Researcher: This site on a nucleotide-binding protein from Rhizobiaceae poses a mixed chemical problem: an exposed strand offers backbone hydrogen bonds amid aromatic, aliphatic and polar side chains.

The target is: MDSIVKAAEPPRSAAPADGIRLEASRDKESGKGVFPRIRASSPVADRYEPIMLSPEATIYSFTVIHPNPKSGLKPFALVYADFAEDVRVFGRLALAEGERPRIGAPVRVTTAPDATDVNKDYLFVVAEENVQ

The starting minibinder is: QNDDNYLKIGGNVRVKIEDIEKIEVFLNEKSVTIYLKDGERIEHHKKYFPKKLGNNEKISKEEIELLKEVLQ

Modeller: Every structure and binding outcome here is predicted, not measured. Binder residues R41, E43 and H45 pair backbone to backbone with target H66, V64 and F62, while binder I42 rests on target I65.

Researcher: Binder E43 also touches target V64, hydrogen-bonds to H66 and forms a salt bridge with R100; binder Q72 grazes target Y80. Is E43->A + Q72->K a gain, a loss or neutral?

Modeller: A predicted loss, so the start remains our reference, the design to beat. A43 keeps only the backbone bond, and K72 has no stable partner. Alanine may be too short to reach target H66, though the two substitutions cannot be separated.

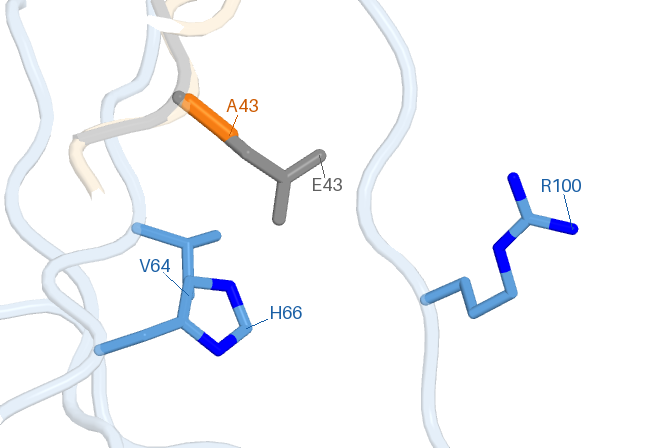
E43->A, with the old side chain gray, the new one orange, and target V64, H66 and R100 blue. Each close-up shows one of several predicted models, with close polar atoms joined by dashes; the text counts only contacts that most of the models share.

Researcher: Binder N12 lies against target F90, and binder K46 against target Y60 and S61. Which binds more strongly, N12->Q + K46->G or the reference?

Modeller: The variant is predicted stronger and becomes the reference. Q12 stays on F90, while G46 makes little contact. Binder K47 now meets Y60, and binder Q72 gains a backbone hydrogen bond to S61. Glycine may let the loop settle differently, but Q12 could also contribute.

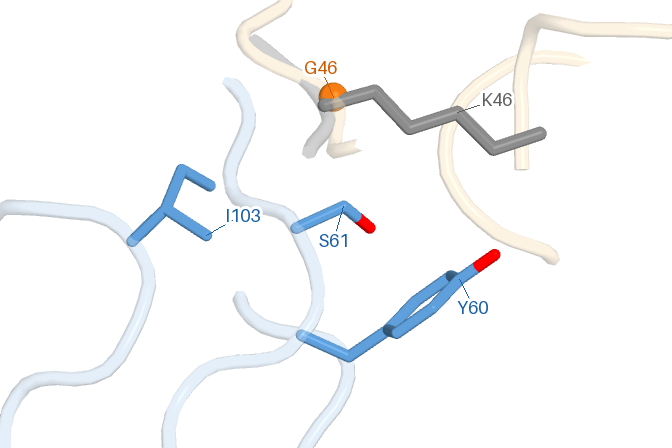
K46->G beside target Y60, S61 and I103.

Researcher: Binder G10 skims target S61, T63, Y80 and F90. Does G10->R strengthen binding?

Modeller: No, predicted binding weakens. R10 hydrogen-bonds to S61 and leans on Y80 and F90, while binder Q72 loses its S61 bond. Despite the added contacts, this loop may need glycine's smallness or flexibility.

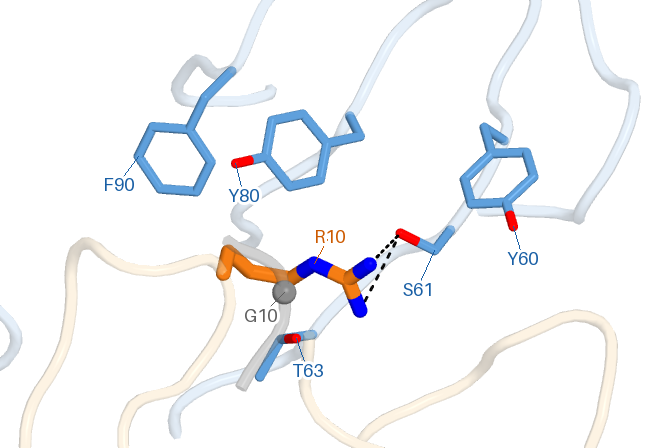
G10->R among target S61, T63, Y80 and F90.

Researcher: Binder R41 and E43 both hydrogen-bond to target H66, and E43 pairs with target R100. Would I regret ordering R41->M + E43->Q?

Modeller: Not really; predicted binding is about the same, and the reference stays. Both backbone bonds survive, both new side chains contact H66, and Q43 hydrogen-bonds to it. The salt bridge disappears, which suggests it is dispensable.

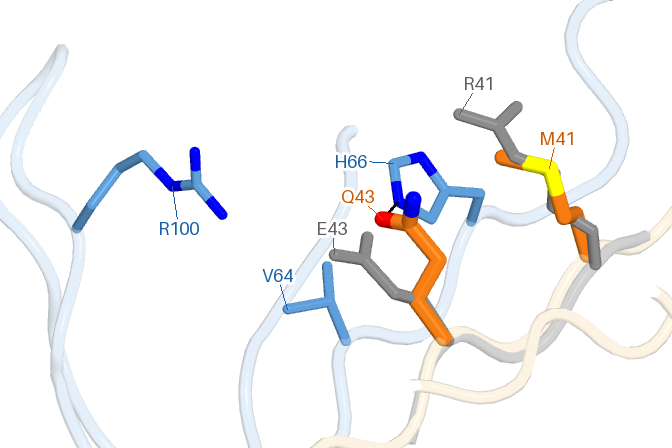
R41->M + E43->Q with target V64, H66 and R100.

Researcher: Binder G39 brushes target P67, N68 and P69, and binder E43 engages target V64, H66 and R100. How would you label G39->N + E43->I?

Modeller: Neutral in the prediction, so it is not kept. N39 stays peripheral. I43 retains the backbone bond and rests against H66, so nonpolar contact can apparently replace glutamate's polar interactions.

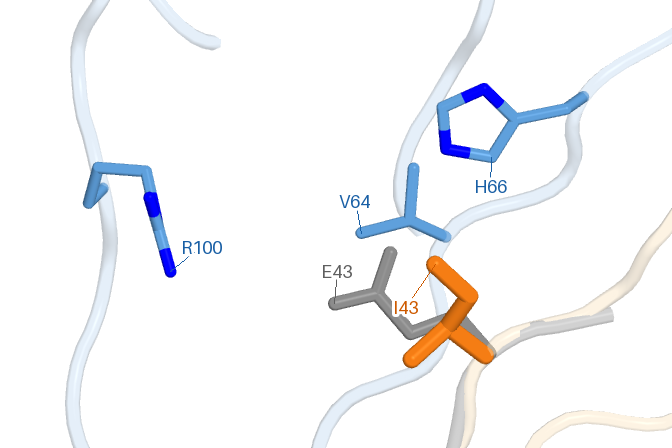
E43->I with target V64, H66 and R100.

Researcher: Binder K47 sits on target Y60, and binder E43 has those same partners. How does E43->Q + K47->I rank against the reference?

Modeller: The reference is predicted to bind more strongly. Q43 still bonds to target H66, but I47 makes no lasting contact. Since Q43 is tolerated in an earlier step, losing the Y60 contact is the likelier cause.

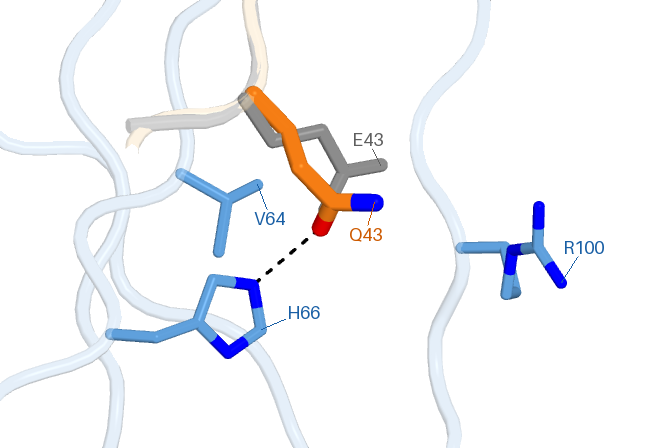
E43->Q near target V64, H66 and R100.

Researcher: Binder E40 lightly touches target H66, P67 and N68; binder R41, K47 and Q72 contact target H66, Y60 and S61, respectively. Does E40->Q + R41->Q + K47->Q + Q72->N strengthen binding?

Modeller: Yes, it is predicted to, and all four carry forward. Q40 settles on P67, and Q47 adds a hydrogen bond to Y60's backbone. Q41 and N72 retain their backbone bonds. The added contacts plausibly help, though no substitution earns the credit alone.

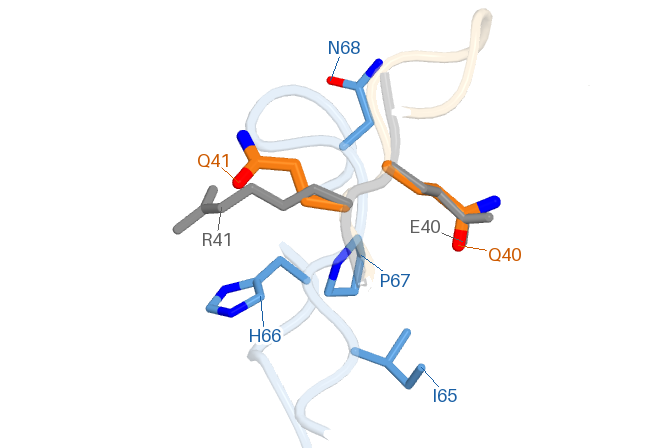
E40->Q + R41->Q along target I65, H66, P67 and N68.

Researcher: Binder I9 just reaches target T63, as binder G46 does target S61 and I103. Is I9->L + G46->Q a gain, a loss or neutral?

Modeller: A computed loss. Both new residues remain marginal contacts, but binder Q47 leaves target Y60, and binder N72 loses its S61 bond. A longer side chain at 46 may disturb the loop, though L9 could share the blame.

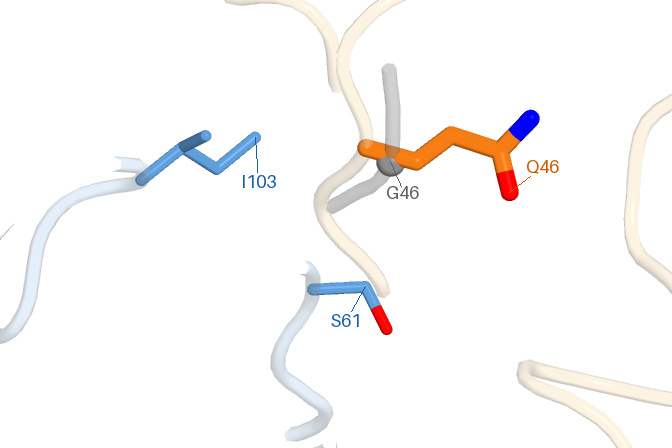
G46->Q beside target S61 and I103.

Researcher: Binder Q41 pairs with and lies against target H66, while binder G46 skims target S61 and I103. Which is stronger, Q41->H + G46->R or the reference?

Modeller: The reference, as modelled. H41 preserves the H66 contacts and R46 adds little, while the bonds from binder Q47 to target Y60 and binder N72 to S61 vanish again. That points to bulk at 46 without isolating it.

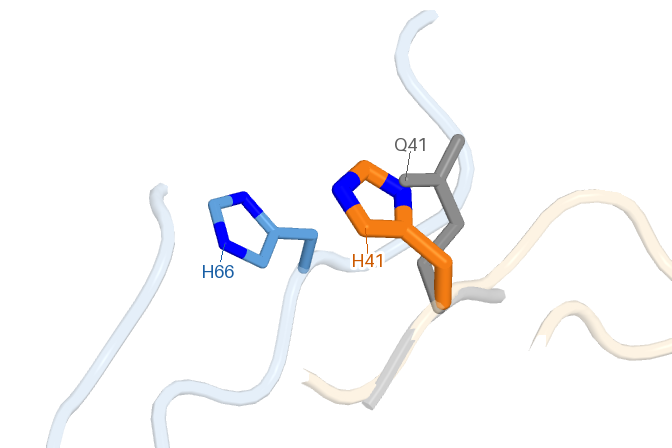
Q41->H beside target H66.

Researcher: Binder Q47 rests on target Y60 and bonds to its backbone. Does Q47->I strengthen binding?

Modeller: No, binding is expected to weaken. I47 finds no stable partner, and binder N72 loses its bond to target S61. Isoleucine's branched side chain cannot hydrogen-bond, and probably lacks the reach of glutamine or lysine.

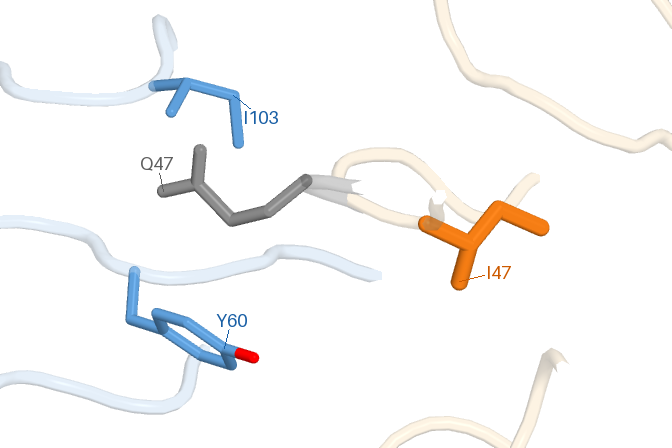
Q47->I with target Y60 and I103.

Researcher: Binder G46 grazes target S61 and I103; binder G54 has no consistent contact. Would I regret ordering G46->S + G54->K?

Modeller: Not really; computed binding hardly changes, and the reference stands. S46 touches as lightly as glycine, and K54 stays unengaged. Serine seems small enough for the loop. Binder N72 loses its S61 bond, so that bond may be optional or offset by new contacts from binder I9 and Q47.

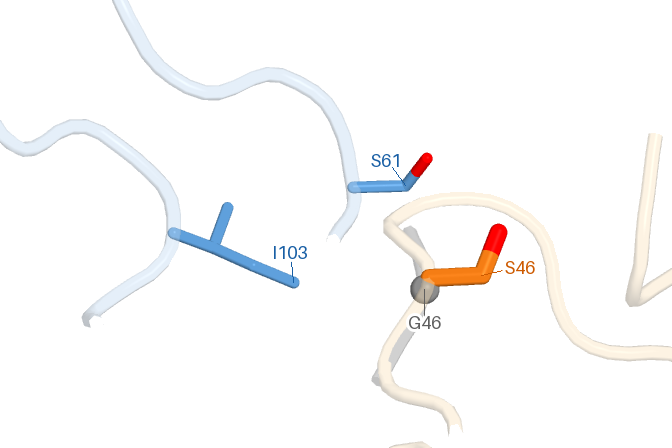
G46->S near target S61 and I103.

Researcher: Binder I9 brushes target T63, and binder Q12 lies on target F90. How would you label I9->L + Q12->K?

Modeller: A large predicted loss. L9 still brushes T63, K12 lies against target Y80 and F90, and binder N72 loses its bond to target S61. Partly burying a charge may be costly, but L9 appears in both this and an earlier losing step, so it remains suspect.

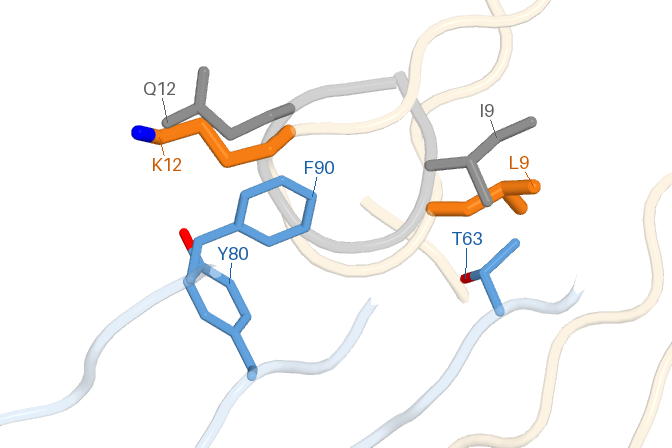
I9->L + Q12->K with target T63, Y80 and F90.

Researcher: Binder V13 only skims target I65 and L78. Which binds more strongly, V13->I or the reference?

Modeller: Neither; their predictions look equivalent, so valine stays. I13 fits against target T63, L78 and F90. The contacts do not explain why that brings no gain.

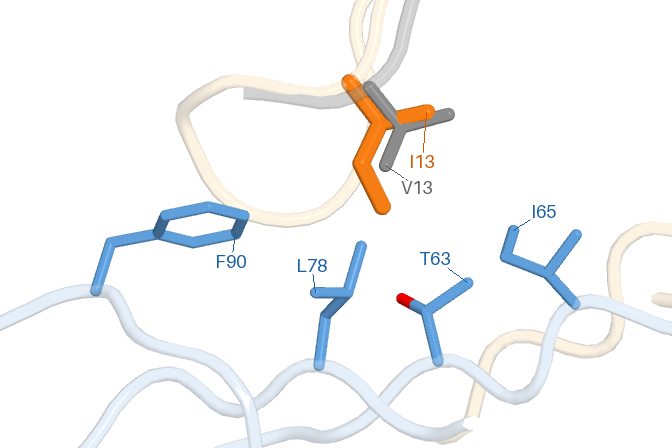
V13->I among target T63, I65, L78 and F90.

Researcher: Binder I42 covers target I65, and binder E43 engages target V64, H66 and R100. Does I42->E + E43->S strengthen binding?

Modeller: No, predicted binding is far weaker. E42 puts a carboxylate against nonpolar I65, and S43 keeps only its backbone bond. Hydrogen bonds to target Y60, S61 and F62 are lost elsewhere. Both the misplaced charge and the shortened side chain plausibly hurt.

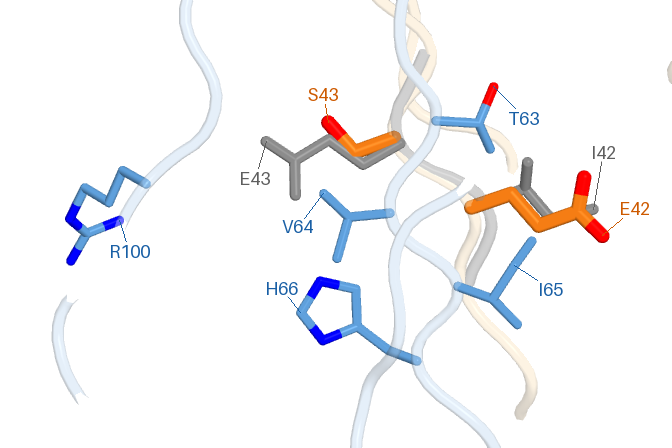
I42->E + E43->S along target V64, I65, H66 and R100.

Researcher: Binder H45 pairs with target F62 and lies against it. Would I regret ordering H45->L?

Modeller: Probably; modelled binding is much worse. L45 keeps both F62 interactions and adds target I103, while binder E43 stops packing against target V64. These changes hardly explain so large a drop; histidine's flat ring or polarity may matter.

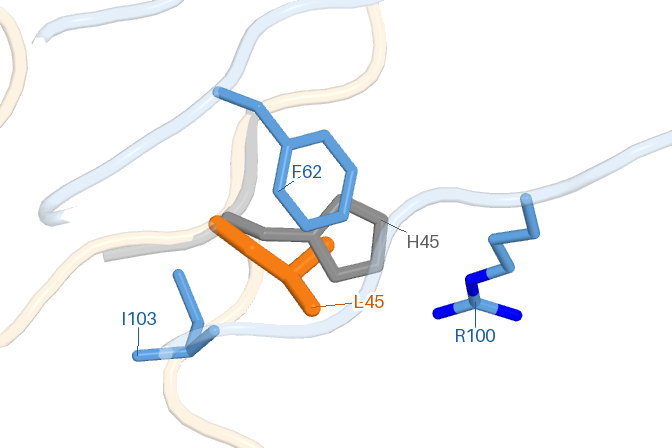
H45->L with target F62, R100 and I103.

Researcher: Binder L71, in the helix, makes no persistent target contact. Is L71->F a gain, a loss or neutral?

Modeller: A predicted gain, and it is kept. F71 only grazes target T63 and Y80, but binder I9 now meets target F90, and binder Q47 reaches target I103. Binder N72 trades its bond to target S61 for one to Y80. The ring probably acts indirectly, by repositioning its neighbours.

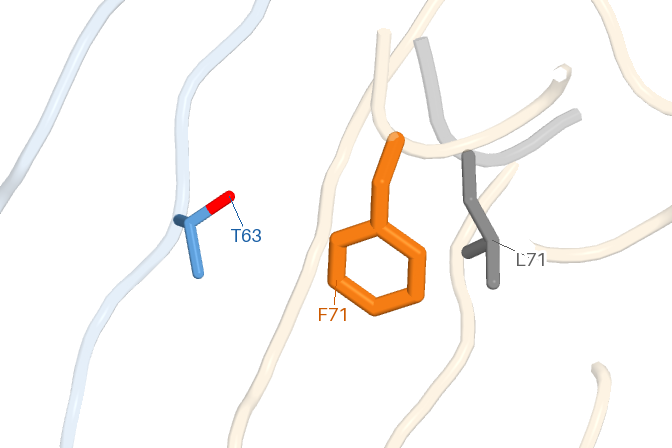
L71->F near target T63.

Researcher: Which design is best overall?

Modeller: The one carrying N12->Q + E40->Q + R41->Q + K46->G + K47->Q + L71->F + Q72->N. It is predicted to bind far better than the start, with a confidently modelled interface.

Its sequence is: QNDDNYLKIGGQVRVKIEDIEKIEVFLNEKSVTIYLKDGQQIEHHGQYFPKKLGNNEKISKEEIELLKEVFN

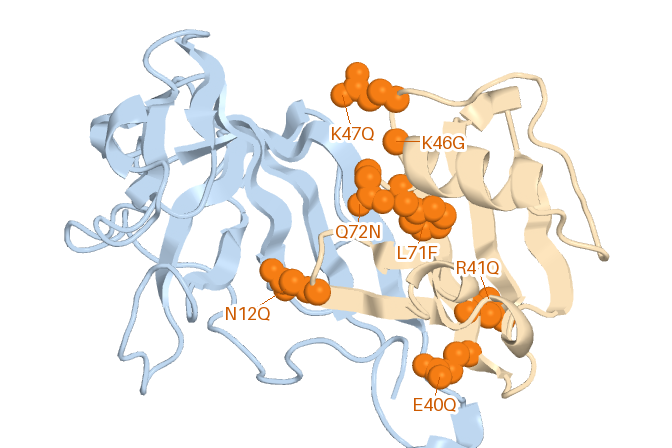
The whole final complex, with the target pale blue, the binder pale orange, and side chains that differ from the start as orange spheres.

Researcher: What does this target want from a binder?

Modeller: The predictions favor a strand whose positions 41, 43 and 45 pair with target H66, V64 and F62. On the binder, they favor nonpolar isoleucine at 42, histidine at 45, and a side chain at 43 large enough to reach target H66, charged or not. Position 41 looks more tolerant.

Around that strand, they favor glycine at 10, glutamine at 12 against target F90, a small residue at 46, glutamine at 47 bonding to target Y60, and phenylalanine at 71. They argue against arginine at 10, leucine at 45 and isoleucine at 47. Less certainly, because those substitutions come in pairs, they also disfavor leucine at 9, lysine at 12, glutamate at 42, very short side chains at 43 and long ones at 46.